A binder at this site faces mixed chemistry: exposed leucines and a tryptophan, which suit nonpolar partners, lie beside an acidic loop whose charges and backbone need water or hydrogen bonds. The target is a Pop8-like domain-containing protein of ribonucleases P/MRP from Agaricomycetes, and the binder is a nanobody.

Target: MEPANHYIRFSVSPPNTDALTLRKALQDALSQTFGLVAANTYIDILWVAEDGTEVVLRVARSNAQRVLSAVAASAAYPRLSLVKSSAFLPSLLSVEPLS

Starting nanobody: QVQLVESGGGLVQAGGSLRLSCAASGRTSSIFATGWFRQAPGKEREFVAAIISIGSIPYYADSVKGRFTISRDNAKNTVYLQMNSLKPEDTAVYYCAAIGGFSDLLSEPSEYKYWGQGTQVTVSS

The predicted pose of the binder on its target:
């Protein structure tokens, strides 16, 4: 049985293409909201847009609400704002081909 | 920031197979999707297939579905188009293209910022 995942698409303002900076912003938001133990939350950054305006990440399903809550509560920059989240990756990525 | 180079085109008999490769270089980590388009003489450029980098999620035009398979090798930054059961109607110049931002319009050429030079595929009857 594979671990259950959740996928989250955030917009990023100001634009930032550095995955390490984005990871630190997420980890700081978690620590500020839920305390230092939350810094152990695994976050896998799957894609960062070329213009730095979006990021897609993967977390364990059990941690999804913690991450979403921490980001929503954070006032730090770069500002991460929820665009969409889904347990099913194609649903996050808009899926119907035009042929 | 991204360069794409196609290879693998050639002449093949109807019913045969070819594998096209699209090698990406430069800032490849920002590629959202890689697509294949084709253009026959006197015709409009036509969407063939695309693959979204996250999860390697494939899309196909109806005309190639079941015959063509798009795939991605992350380690090589290369996207492949396996073309089976080739028909004379598949004869065209095949172009690789890439999108760097989020898009749900993968069949639209205008969504693609980066383009390769093209590789000729000729299917003889």
């Amino acid at each position: 049985m594979e671990p259950a995942n959740h996928y989250i698409r955030f917009s990023v303002s100001p634009p930032n293409t550095d995955a390490l900076t984005l990871r630190k912003a997420l980890q700081d938001a978690l620590s500020q909201t839920f305390g230092l133990v939350a810094a152990n939350t695994y976050i896998d950054i799957l894609w960062v847009a070329e213009d730095g305006t979006e990021v897609v990440l993967r977390v364990a399903r059990s941690n999804a609400q913690r991450v979403l809550s921490a980001v929503a509560a954070s006032a730090a920059y770069p500002r991460l704002s929820l665009v969409k989240s889904s347990a099913f990756l194609p649903s996050l990525l808009s899926v119907e081909p035009l042929s | 920031q991204v360069q794409l180079v196609e290879s693998g085109g050639g002449l093949v008999q109807a019913g045969g197979s070819l594998r096209l490769s699209c090698a990406a270089s430069g800032r490849t980590s920002s590629i959202f999707a890689t697509g294949w388009f084709r253009q026959a003489p006197g015709k409009e450029r036509e969407f063939v297939a695309a693959i979204i980098s996250i999860g390697s999620i494939p899309y196909y035009a109806d005309s190639v579905k079941g015959r063509f398979t798009i795939s991605r090798d992350n380690a090589k930054n290369t996207v492949y188009l396996q073309m089976n059961s080739l028909k004379p109607e598949d004869t065209a110049v095949y172009y690789c293209a890439a999108i760097g931002g989020f898009s749900d319009l993968l069949s639209e050429p205008s969504e693609y910022k980066y383009w390769g030079q093209g590789t000729q595929v000729t299917v003889s009857s």

Numbering runs sequentially along each chain, without an antibody scheme. Structures and binding changes alike are computed from each variant's modelled interface, not measured. Each candidate mutates the current lead, initially the starting nanobody, and is compared with it.

## Candidate 1

Is predicted binding preserved, improved or reduced by S29Y/Y59W?

Result: Greatly reduced. In CDR1, S29 only grazes the target's W47 and V48, while Y59 in CDR2 rests on the target's V95. Both replacements add bulk that may not fit, but the variant has no reliable pose to show this.

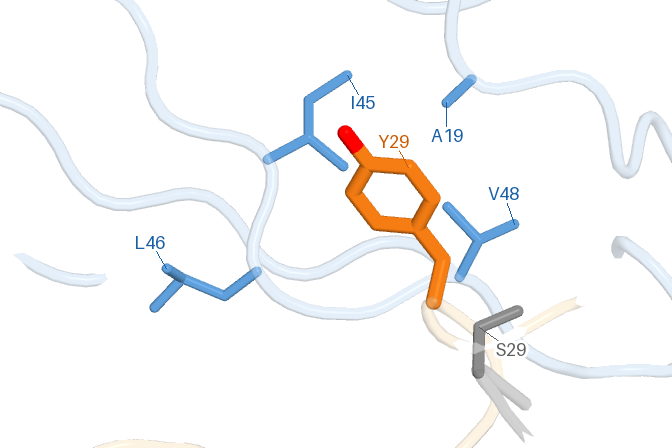
S29Y near target L46 and V48, with old side chains gray, new ones orange and target residues blue. In every panel, a dashed line is a polar contact in that particular model; a bond that most other predictions lack is treated as absent in the text.

## Candidate 2

Does R27Y/I52L improve predicted affinity?

Result: No, it drops sharply. R27 in CDR1 brushes the target's T17 and E50, and I52 in CDR2 packs against its L93. Lost charge or altered branching could matter, though no dependable pose emerges.

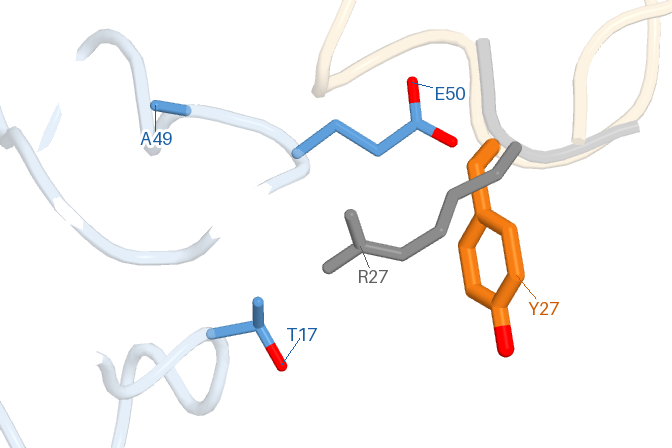
R27Y near target T17, A49 and E50.

## Candidate 3

Is S30R/I57P predicted to bind worse than the current lead?

Result: Yes, far worse, with no trustworthy placement. S30 in CDR1 makes a backbone hydrogen bond to the target's W47 and touches its E50. I57 in CDR2 covers the target's helical L89 and P90. Proline could distort CDR2, but the mutations are not separated here.

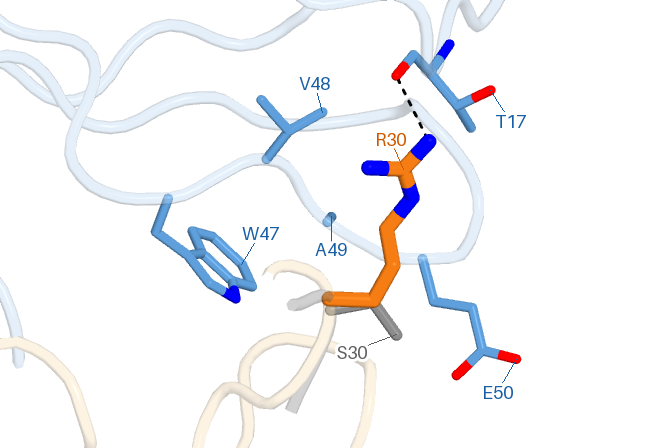
S30R near target T17, W47 and E50.

## Candidate 4

Is S30N/Y59W expected to keep, gain or lose binding?

Result: It is likely to lose binding. Larger side chains replace S30, beside the target's W47 and E50, and Y59, on its V95. The pose is uncertain. Y59W has now featured in two losses, making it a suspect.

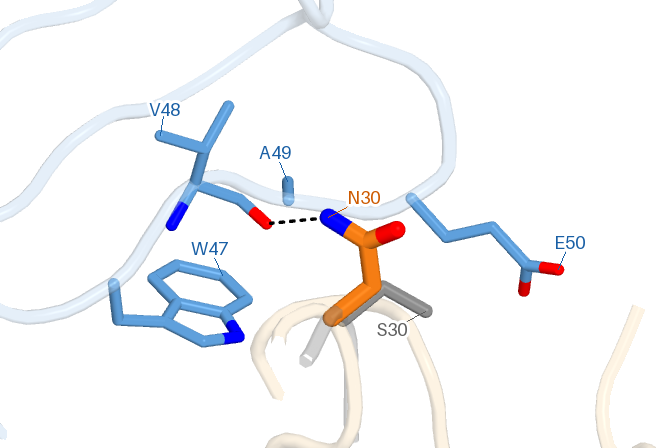
S30N near target W47 and E50.

## Candidate 5

How does I52V/I54V change modelled binding?

Result: It erodes binding. I54 in CDR2 sits among the target's L46, W47, V56, L89 and L93, with I52 also on L93. Valine is a carbon smaller and may underfill this nonpolar patch, although the variant cannot be placed reliably.

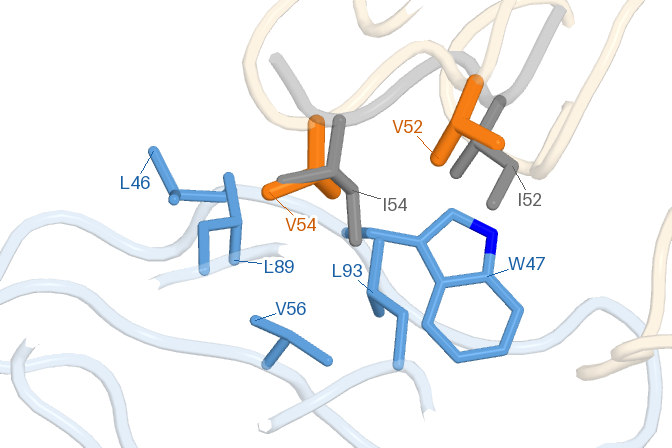
I52V/I54V near target L46, W47, V56, L89 and L93.

## Candidate 6

Is I31A/D104E predicted to be affinity-enhancing, affinity-reducing or affinity-neutral?

Result: Strongly affinity-reducing, with no settled pose. I31 in CDR1 scarcely reaches the target's W47, and D104 in CDR3 only skims its S94. Such faint contacts do not explain the loss.

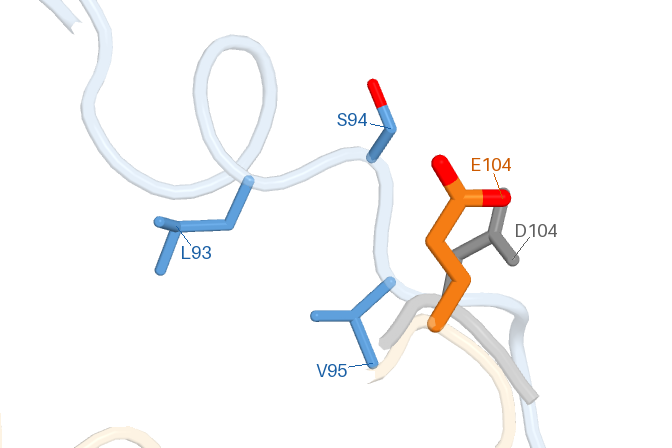
D104E near target L93, S94 and V95.

## Candidate 7

Does I52S/Y59N preserve, improve or reduce predicted binding?

Result: It greatly reduces it. Small polar groups replace the CDR2 side chains covering the target's L93 and V95. They are plausibly poor partners for hydrocarbon, but no credible pose confirms that.

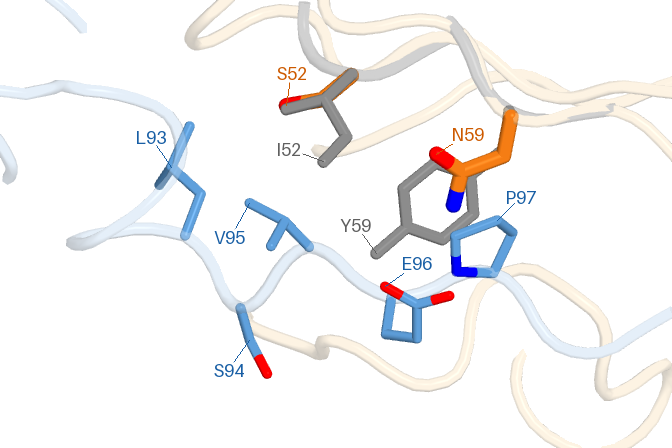
I52S/Y59N, laid onto the earlier design's pose, near target L93 and V95.

## Candidate 8

Does modelled affinity improve with F32L/F102I?

Result: No, it falls steeply. F32 in CDR1 and F102 in CDR3 both lie against the target's W47 and L93, with F102 also meeting its R9. Removing both rings may leave too little packing surface; the new arrangement is unresolved.

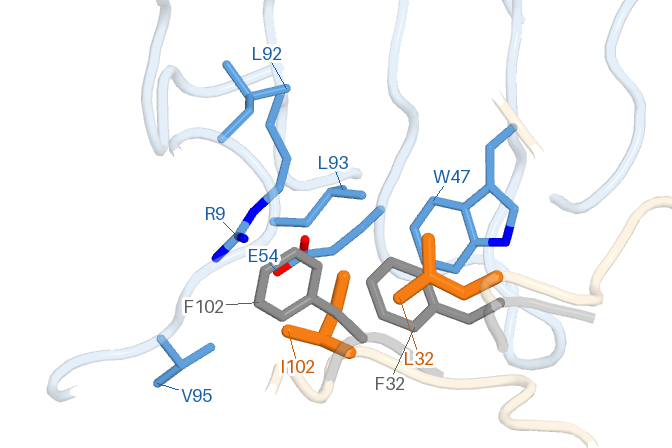
F32L/F102I near target R9, W47 and L93.

## Candidate 9

Is G100A/F102Y a worse predicted binder than the current lead?

Result: No, it is better, and becomes the current lead. In CDR3, A100 keeps glycine's backbone hydrogen bond with the target's E50 and adds packing there. Y102 gives up contact with the target's W47, stays on its R9 and L93, and gains a hydrogen bond to R9. Either mutation could be responsible.

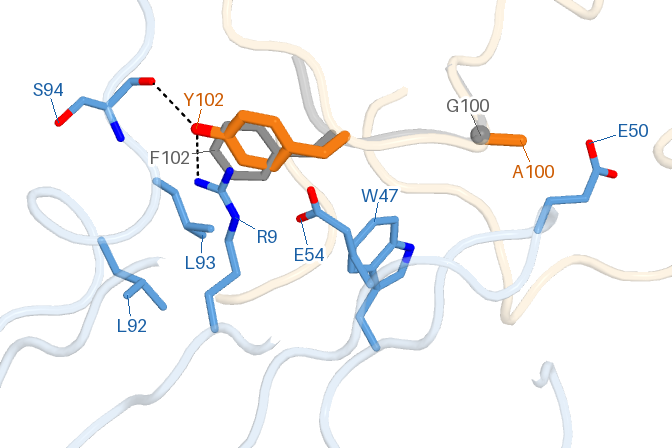
G100A/F102Y near target R9, W47 and E50.

## Candidate 10

Should we expect S30N/F32I to keep, gain or lose binding?

Result: A large loss is likely, and no firm pose is found. S30 borders the target's W47 and E50, while F32 spans its W47 and L93. Isoleucine may fit that space poorly, but S30N also appeared in an earlier loss.

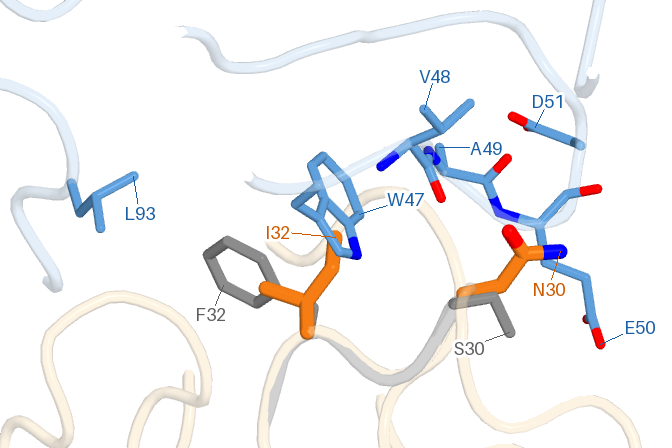
S30N/F32I, laid onto the earlier design's pose, near target W47, E50 and L93.

## Candidate 11

What does G101N/S107G do to predicted binding?

Result: It boosts binding, and both CDR3 mutations carry forward. G101 hardly meets the target's W47 and A49, whereas N101 hydrogen-bonds to the backbone of its E50 and D51 and packs against D51. An amide suits exposed loop backbone, which may explain the gain, though S107G could contribute without any steady contact. Elsewhere, R27 gains a hydrogen bond to the target's T17 backbone, and I52 leaves its L93.

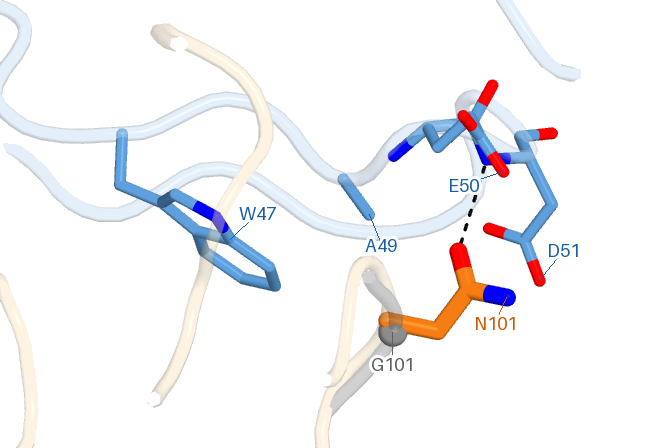
G101N near target A49, E50 and D51.

## Candidate 12

How would you categorise the predicted effect of S30R/N101I on affinity?

Result: Strongly affinity-reducing. Arginine replaces S30 beside the target's E50, and isoleucine cannot reproduce N101's side-chain hydrogen bonding to that loop. The latter is a plausible cause, unconfirmed without a reliable pose.

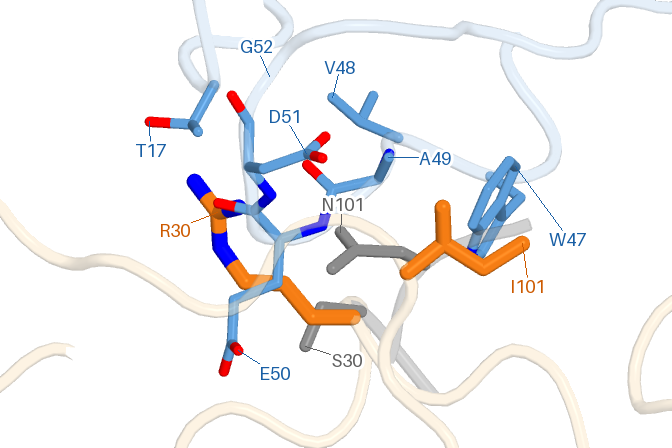
S30R/N101I, laid onto the earlier design's pose, near target W47, E50 and D51.

## Candidate 13

Is modelled binding preserved, improved or reduced following S30V/I54Q?

Result: Greatly reduced, and the placement is doubtful. Valine removes S30's hydroxyl near the target's E50, while glutamine brings an amide to the target's nonpolar L46, V56 and L89. Burying it there would probably be costly.

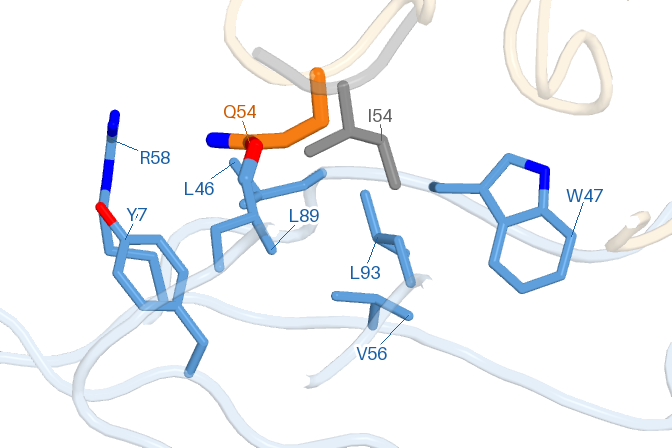
I54Q near target L46, W47, V56 and L89.

## Candidate 14

Does I52P/Y102F raise predicted affinity?

Result: No, it drops sharply. I52 has shifted onto the target's V95, and P52 holds no steady contact. F102 stays on the target's R9 but loses tyrosine's packing and hydrogen bond with its L93. I54 also leaves the target's W47, and N101 loses its bond to the target's E50, suggesting a wider disturbance.

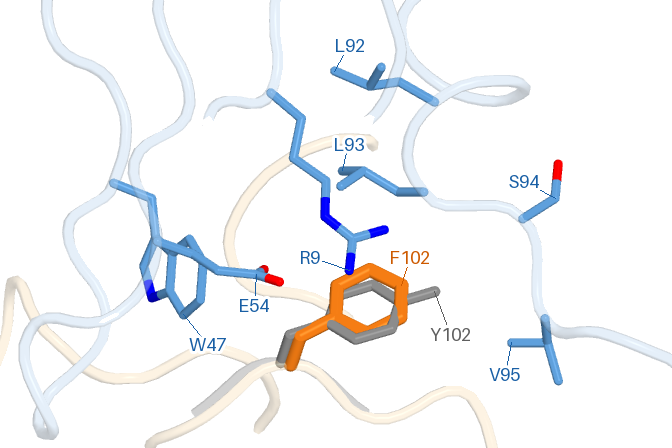
Y102F near target R9, W47 and L93.

## Candidate 15

Is S30R/L105N expected to bind worse than the current lead?

Result: No, it is better, and becomes the current lead. R30 keeps serine's contacts with the target's W47 and E50, packs on its T17, and hydrogen-bonds to its T17 and V48 backbone. Arginine's reach plausibly helps, although L105N in CDR3, with no steady contact before or after, may contribute. R27 loses its T17 bond, while I52 and I57 regain the target's L93 and L89, respectively. The earlier S30R losses may therefore reflect its partners, I57P and N101I.

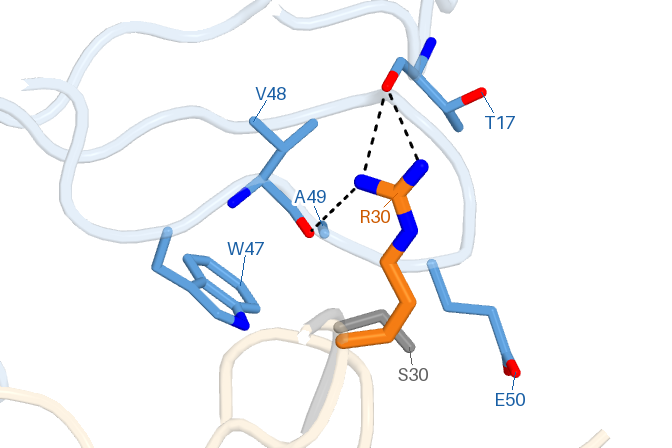
S30R near target T17, V48 and E50.

## Candidate 16

Is A33I/Y102L likely to keep, gain or lose binding?

Result: A large loss is predicted. In CDR1, A33 has no steady contact and I33 only brushes the target's V95. L102 still touches the target's R9 and E54 and picks up its W47, but loses L93 and tyrosine's hydrogen bonds. A new backbone bond between D104 and the target's E96 evidently does not compensate. The missing ring or the added bulk could be responsible.

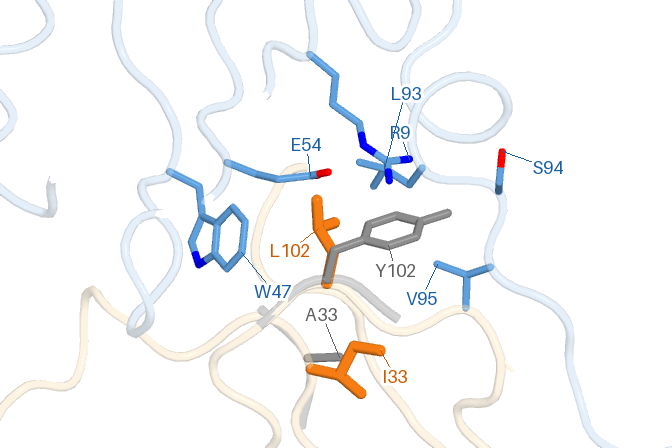
A33I/Y102L near target R9, L93 and V95.

## Candidate 17

How does F32L/Y102F change predicted binding?

Result: It leaves binding about as is, and the current lead stays. L32 keeps the target's W47 but loses its L93. F102 lacks tyrosine's hydrogen bonds yet still packs on the target's R9, E54 and L93. The ring thus seems more important than the hydroxyl, which points toward I52P in candidate 14 and F102I in candidate 8, though their backgrounds differ.

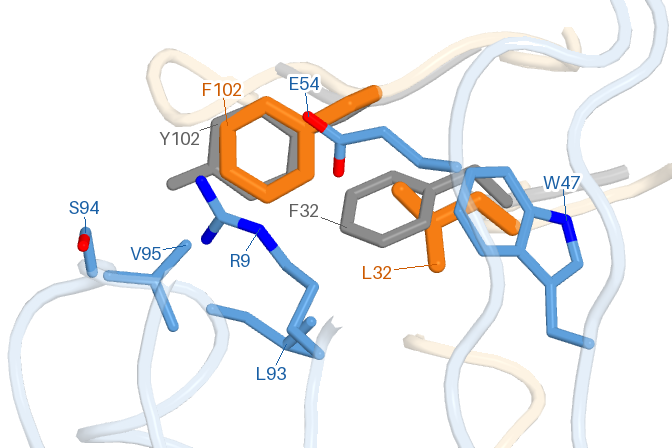
F32L/Y102F near target R9, W47, E54 and L93.

## What the target wants

The best design is candidate 15, carrying S30R/G100A/G101N/F102Y/L105N/S107G. It is predicted to bind far better than the start, with moderate confidence in its interface.

Final nanobody: QVQLVESGGGLVQAGGSLRLSCAASGRTSRIFATGWFRQAPGKEREFVAAIISIGSIPYYADSVKGRFTISRDNAKNTVYLQMNSLKPEDTAVYYCAAIANYSDNLGEPSEYKYWGQGTQVTVSS

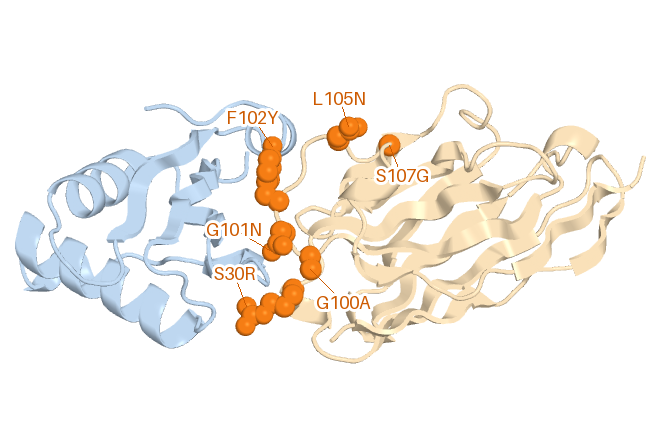
The final complex, with the target pale blue, the binder pale orange and side chains that differ from the start as orange spheres.

Because mutations come in pairs, preferences at single positions remain inferences. On the target's nonpolar patch, formed by L46, W47, V56, L89, P90 and L93, the predictions favor isoleucine at binder positions 52, 54 and 57, with phenylalanine or leucine at 32. Against the target's R9, E54 and L93, they favor an aromatic ring at binder position 102.

Around the target's T17, V48, E50 and D51, they favor side chains that hydrogen-bond to backbone: binder R30 and N101, alongside a small A100. Binder K113 forms a salt bridge with the target's E50 and Y114 hydrogen-bonds to it, though neither is varied.

The predictions argue against proline in CDR2, smaller or polar replacements at binder positions 52 and 54, tryptophan or asparagine at 59, and isoleucine or leucine in place of the amide at 101 or the ring at 102.